The target is a bacterial lipoyl-binding domain-containing protein.

Target sequence: MKQPIIVPDQIMPKPMPWRNCECMKQPVDLAAKKGTLTWLTEIGETFEKGTVICEGEADKKTVEITAPCSGKLVEKVIDDECVFQAGDILGYIEN

Starting minibinder sequence: GEIDFERLLREARGNPEAFVDLVDYRLHMLNHRSPGAARRAIRRYLRSGLFARIARRSFRARKRLERIARRVVRDQ

Folding the sequences together gives this model.
């Protein structure tokens, strides 16, 4: 069964020890701010629910996209360096 | 000034993910003060063979380092 990896509307930025401003304490609004994608996983790779499978750069912050379920990455819909925003399907997991 | 990437790898005790975190931090600080210096540092690193050594050890570290490098270059 294939499950889509869907970009959430909001996501907390990845904590950075050198950056603790008020903006880091608020979610990144991915409905308002587009991101640029980096896959940290390969097609055919297996992982558990919650594994960080992508990173994004949005609103000058790093965001981490986690696996919605355990399984295997079988398709990348949005590739490295491409733009994404809330509601986009990044790829599919087969579980 | 310059970033000593070999020293950062030693500080990370050879761990690729820890190394990436240190690189991200040092490049962020350098880029804030001098974007030109940060671009020169990352270009020197990419030519040095150290990048290739890390990339062979960890796919995740390679991808993260590439993203960090693109961010530094793009911030022009």
């Amino acid at each position: 069964m294939k499950q889509p990896i869907i970009v959430p509307d909001q996501i907390m930025p990845k904590p950075m020890p050198w950056r603790n401003c008020e903006c880091m304490k608020q979610p990144v609004d991915l409905a308002a701010k587009k991101g640029t994608l980096t896959w940290l996983t390969e097609i055919g790779e297996t992982f558990e629910k919650g594994t960080v499978i992508c990173e994004g750069e949005a609103d000058k912050k790093t965001v981490e996209i986690t696996a919605p379920c355990s399984g295997k990455l079988v398709e990348k819909v949005i590739d490295d360096e491409c733009v994404f925003q809330a509601g986009d399907i990044l790829g599919y997991i087969e579980n | 000034g310059e970033i000593d990437f070999e020293r950062l790898l030693r500080e990370a005790r050879g761990n690729p993910e820890a190394f990436v975190d240190l690189v991200d931090y040092r490049l962020h600080m350098l880029n804030h003060r001098s974007p030109g210096a940060a671009r020169r540092a990352i270009r020197r690193y990419l030519r040095s063979g150290l990048f290739a050594r890390i990339a062979r050890r960890s796919f995740r570290a390679r991808k993260r380092l590439e993203r960090i490098a693109r961010r530094v270059v793009r911030d022009q």

Every structure and outcome here comes from computational prediction, and no binding has been measured.

What does R60K do in the binder's helix 5, where the arginine lies against target L40 and hydrogen-bonds to the backbone of target V52? The mutant is predicted to bind more weakly than the starting design, which remains the template, the best design so far. Lysine still touches L40 but loses the hydrogen bond, probably because it lacks the reach of arginine's guanidinium group.

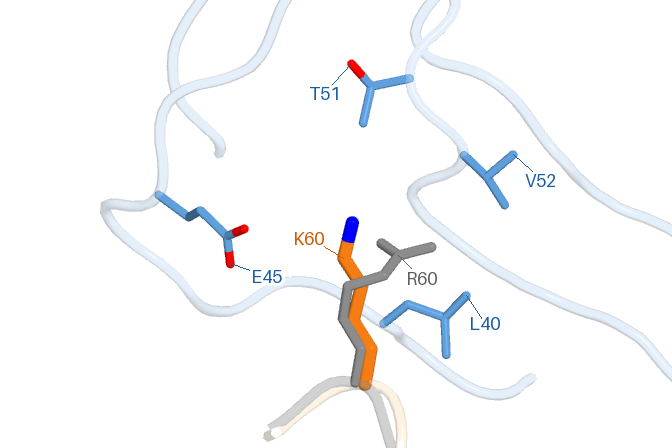
R60K beside target L40, E45, T51 and V52, with the old side chain gray, the new one orange and target residues blue. Only one of the repeated predictions is pictured each time, with dashes for its possible hydrogen bonds; the discussion ignores those that don't recur across predictions.

In helix 2, binder Y25 rests against W18 in a target loop. What follows when Y25F removes its hydroxyl? The mutant scores level with the template and is not kept. Phenylalanine also meets W18, which suggests that the hydroxyl adds little.

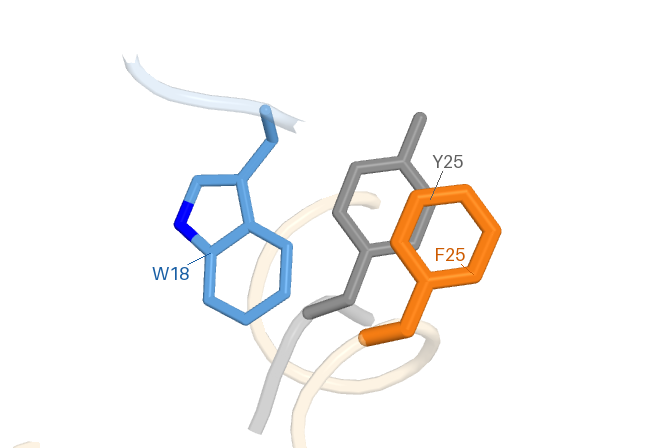
Y25F next to target W18.

How does D24E fare, given that this helix 2 aspartate only grazes target M16 and W18? It is predicted to bind much more tightly and becomes the template. Glutamate settles against both loop residues, and binder R67 gains contact with target T38. The extra methylene likely lets the side chain reach the loop while keeping the same charge.

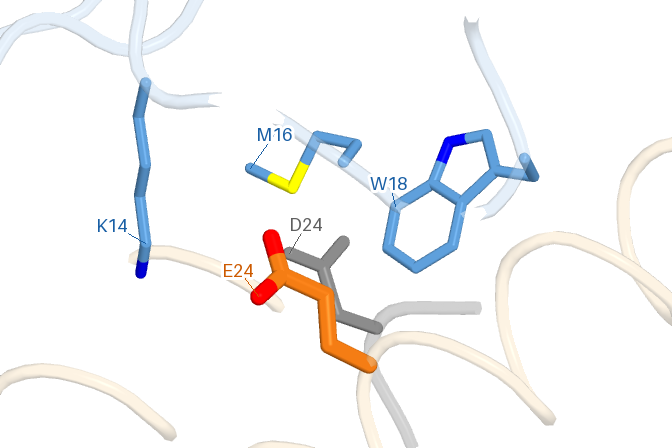
D24E with target K14, M16 and W18.

Binder Y25 and H28 both touch target W18, and the histidine now hydrogen-bonds to it. What happens with Y25L and H28V together? The pair scores below the template and is set aside. Both new residues contact W18, but the hydrogen bond is gone. Its loss, or that of either ring, could be responsible.

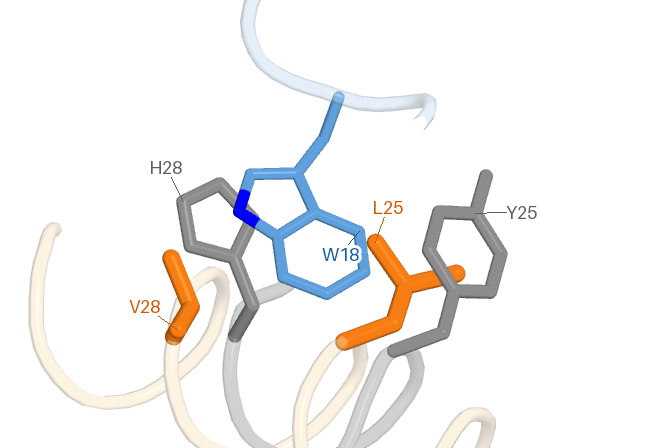
Y25L and H28V around target W18.

What is the effect of R70V, at a helix 5 arginine that hydrogen-bonds to target T38 and lies along target E81 in a salt bridge? Predicted binding is weaker, so R70 stays. Valine makes no lasting target contact, and binder R64 loses touch with target L40. A short nonpolar side chain seemingly cannot serve these polar strand residues.

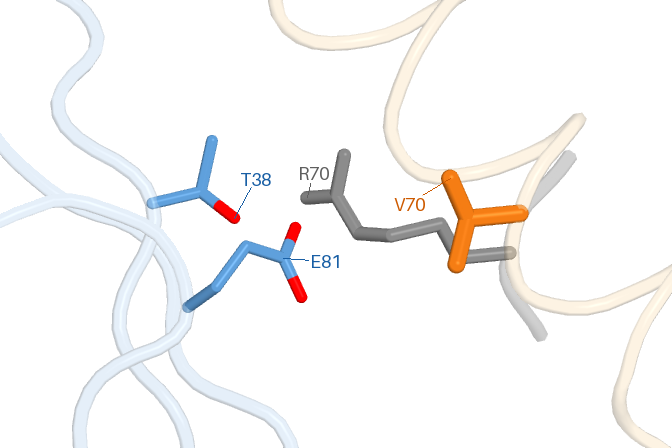
R70V near target T38 and E81.

Binder R67 touches target T38, forms salt bridges with E55 and E57, and hydrogen-bonds to T62. Where does R67S rank? It scores about the same as the template, which is retained. Serine keeps only the T38 contact, and binder R64 again leaves target L40. The contacts do not explain why so much can go at no apparent cost.

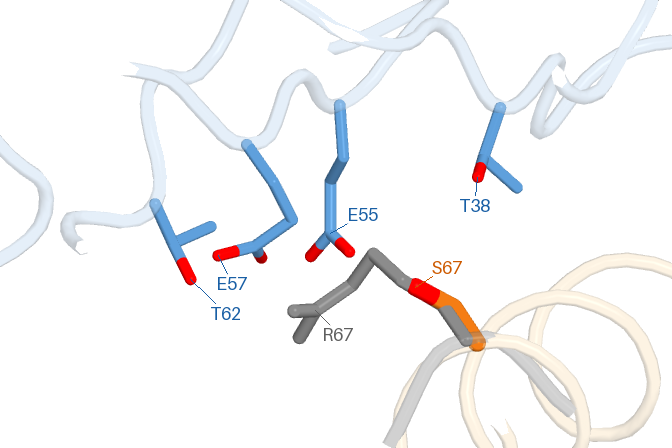
R67S among target T38, E55, E57 and T62.

What comes of pairing G36A in helix 3 with R62K in helix 5, when neither original residue has a steady target contact? This mutant scores above the template, and both changes are carried forward. The new residues make no steady contact either. Alanine may stabilize the helix better than glycine does, but neither change is tested alone.

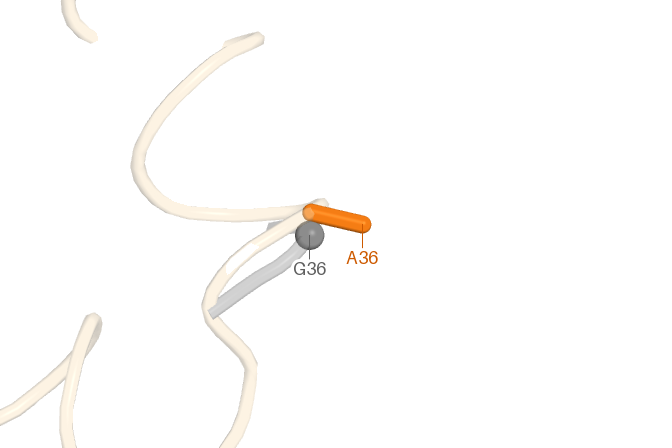
G36A, with no target residue near enough to draw.

In helix 5, F59 lies across target L40, T41 and E42, while R71 has a salt bridge to target E57 and a hydrogen bond to T62. How do F59W and R71Q perform together? The mutant is predicted to bind far more weakly and is dropped. Tryptophan retains only E42, glutamine just brushes E57, and binder R64 no longer rests against target E55. A poorly fitting larger ring and the lost charge may both contribute.

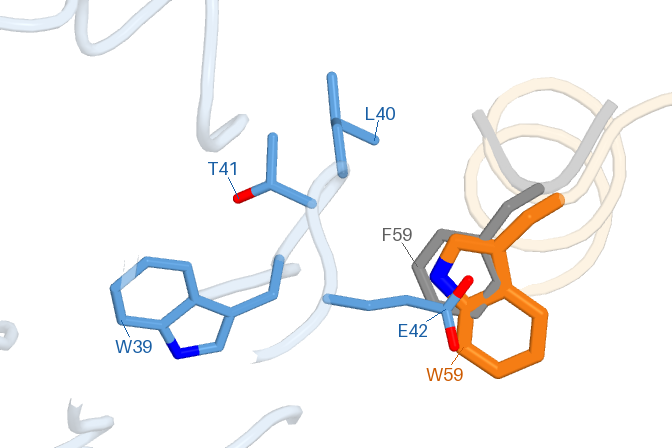
F59W beside target W39, L40, T41 and E42.

What if R60D reverses the charge of the arginine that meets target L40 and the V52 backbone? The result scores far below the template, which stands. The model cannot place this mutant reliably, so there are no new contacts to read. Aspartate is short and cannot donate arginine's hydrogen bond, and the target's acidic surface may also repel it.

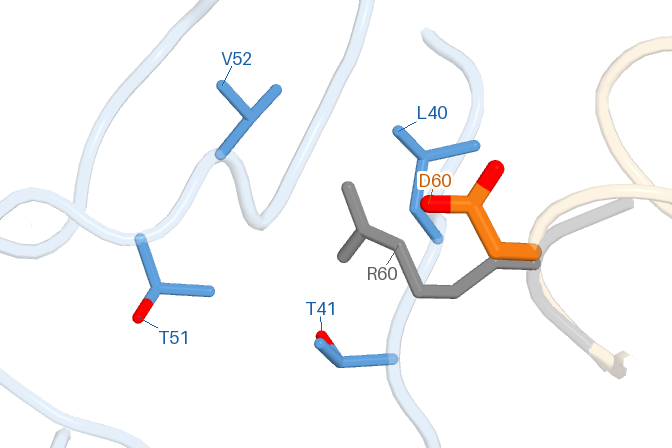
R60D with target L40, T41, T51 and V52.

How does Y25M compare, putting a flexible chain where the binder's tyrosine meets target W18? It is predicted to bind more weakly, and tyrosine is kept. Methionine reaches W18, but binder E24 loses target M16 and binder H28 loses its hydrogen bond to W18. Since phenylalanine is tolerated, a six-membered aromatic ring here may help hold the neighboring contacts in place.

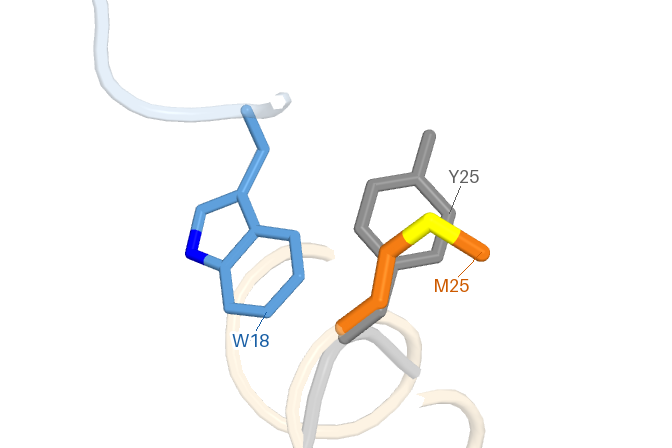
Y25M next to target W18.

Binder R60 engages target L40 and V52, and binder R67 engages target T38, E55, E57 and T62. What do R60M and R67L do in combination? They score far below the template and are discarded. Methionine keeps only L40 and leucine only T38, while binder R70 loses its hydrogen bond to T38. Binder E24 gains a salt bridge to target K14, and binder Y25 a contact with target P17. The earlier single changes point toward position 60, though leucine or the removal of two positive charges may share the blame.

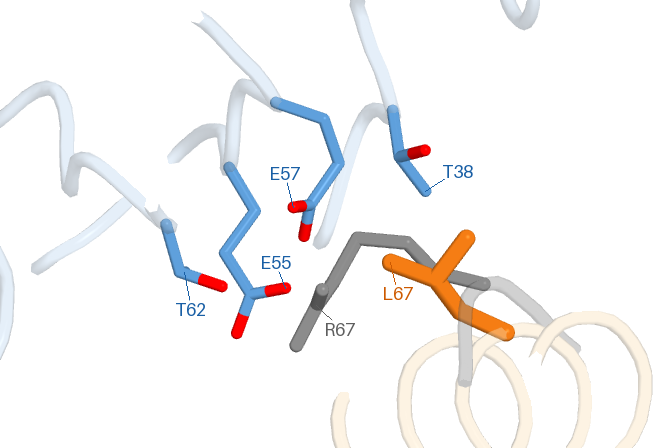
R67L among target T38, E55, E57 and T62.

What results from H28Y with Y45F, where the histidine touches and hydrogen-bonds to target W18 and the helix 3 tyrosine has no steady target partner? Predicted binding is essentially unchanged, and the template stays. Y28 contacts target W18 and R19 without the hydrogen bond, and binder R67 now leans on target T62. The broader contact may offset the missing bond.

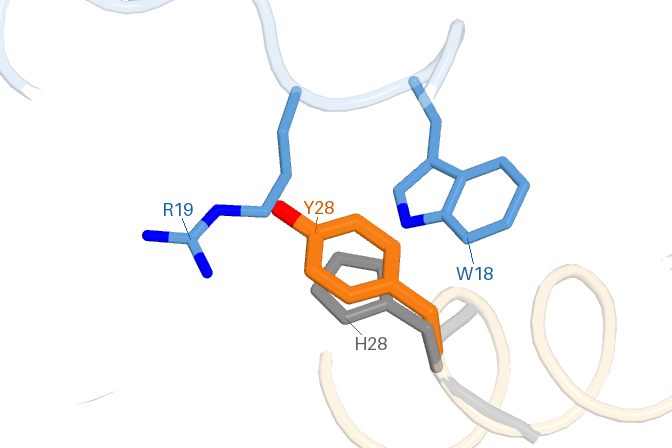
H28Y with target W18 and R19.

Neither N31 in the binder's helix 2 nor R39 in its helix 3 consistently touches the target. How does a mutant with N31Q and R39A rank? It is predicted to bind more tightly and takes over as the template. Both positions remain outside the interface, but helix 5 rearranges its contacts. Binder R74 gains a salt bridge to target E57, binder R71 trades its bonds with target E57 and T62 for simple contact with E57, and binder R67 stops resting against E57. The benefit appears indirect and cannot be assigned to either change.

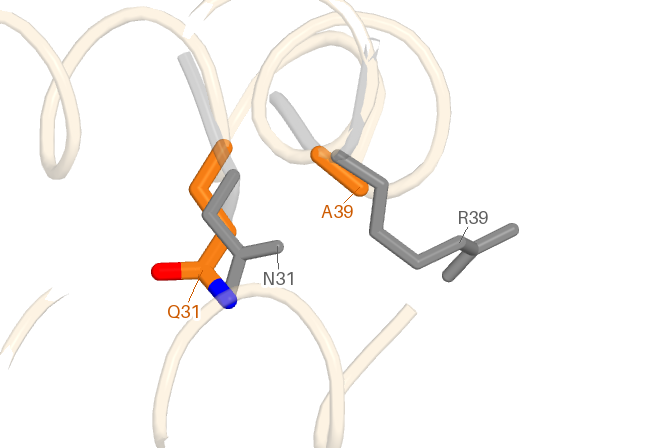
N31Q and R39A, with no target residue close enough to show.

With binder R71 now simply lying against target E57, what does R71F do? It scores below the template, so arginine remains. Phenylalanine also touches E57 and binder R67 settles against target T62, but binder R74 loses its salt bridge and binder K63 its hydrogen bond to the target W39 backbone. A nonpolar ring probably suits this acidic patch less well than a positive charge.

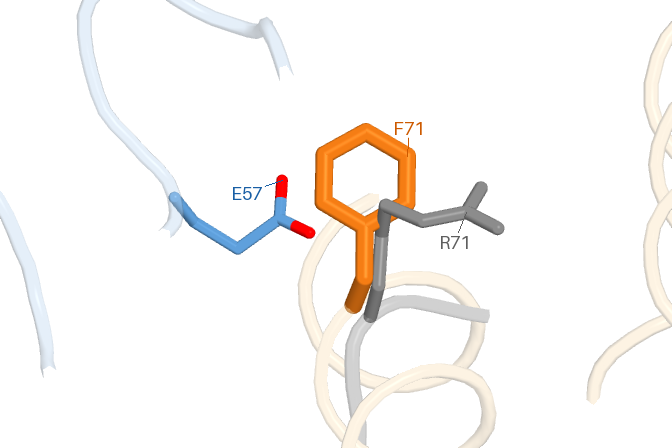
R71F beside target E57.

What happens when F59I alone replaces the ring that spans target L40, T41 and E42? The mutant is predicted to bind much more weakly and is not adopted. Isoleucine touches only E42. Binder K63 comes near the like-charged target K76, binder R70 loses its hydrogen bond to target T38, and binder R74 its bridge to target E57. Tryptophan also holds only E42, so phenylalanine's particular shape seems to matter more than hydrophobicity alone.

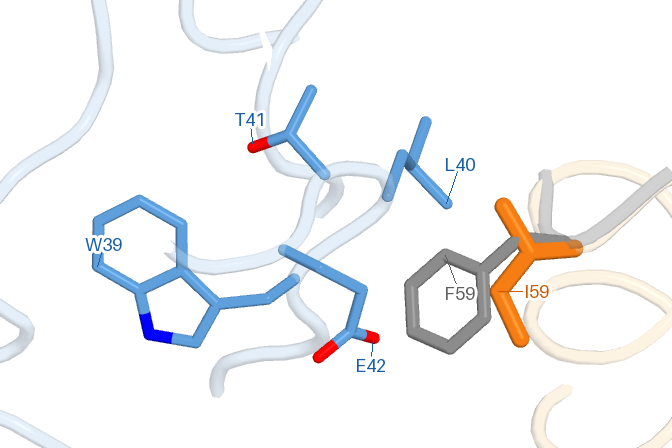
F59I with target W39, L40, T41 and E42.

Binder Y25 meets target W18, while binder R64 touches target L40 and forms a salt bridge with E55, close to the target's positive K14. How do Y25W and R64W fare together? They score far below the template, and neither is kept. W25 still contacts W18, but W64 only skims K14, L40 and E55. Binder K63 gains contact with L40, and binder R67 loses its hydrogen bond to target T62. The lost salt bridge is a plausible cause, although the bulkier ring at 25 cannot be excluded.

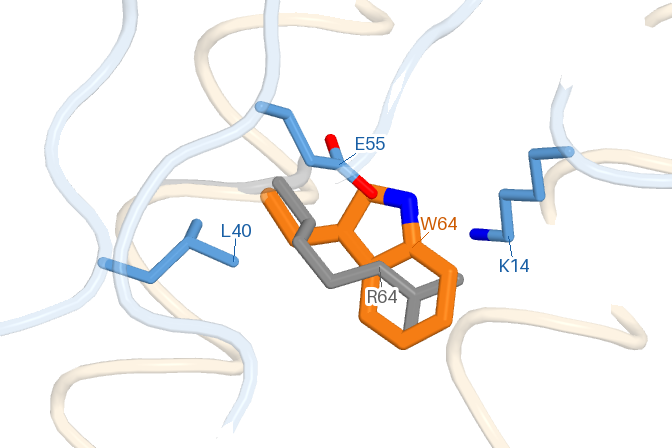
R64W near target K14, L40 and E55.

The best design in the series carries D24E, N31Q, G36A, R39A and R62K. It is predicted to bind far more tightly than the start, with a confidently modelled interface.

Its sequence is: GEIDFERLLREARGNPEAFVDLVEYRLHMLQHRSPAAAARAIRRYLRSGLFARIARRSFRAKKRLERIARRVVRDQ

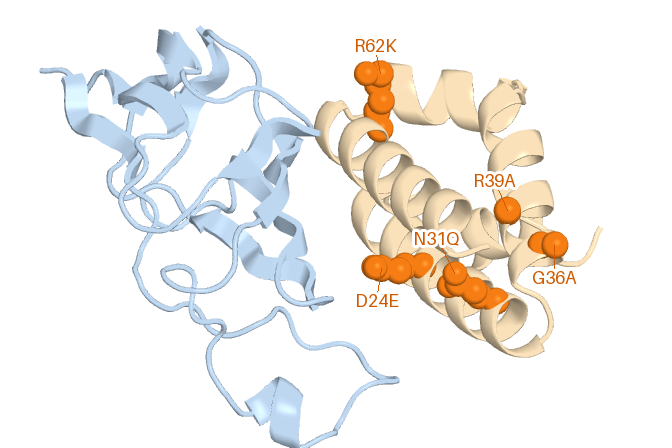
The final complex, with the target pale blue, the binder pale orange and side chains that differ from the start as orange spheres.

The predictions favor a binder that holds two patches of this target. At the target's M16 and W18 loop, helix 2 does best with glutamate rather than aspartate at 24 and tyrosine or phenylalanine at 25. Histidine serves at 28, where tyrosine also appears tolerated.

Along helix 5, they favor phenylalanine at 59 across target L40 to E42, and arginine at 60 to reach the target V52 backbone. Long, positive side chains face the target's acidic residues: binder K63 at D80, R64 at E55, R70 at E81, and R71 and R74 at E57, although K63 and R74 are never varied. Position 67 accepts serine despite arginine's many contacts there, and the two retained pairs of changes outside the interface are worth keeping.

The predictions argue against aliphatic side chains at 25, a larger or branched residue at 59, replacing the arginine at 60, especially with an acid, and swapping the arginines at 70, 71 and probably 64 for nonpolar residues.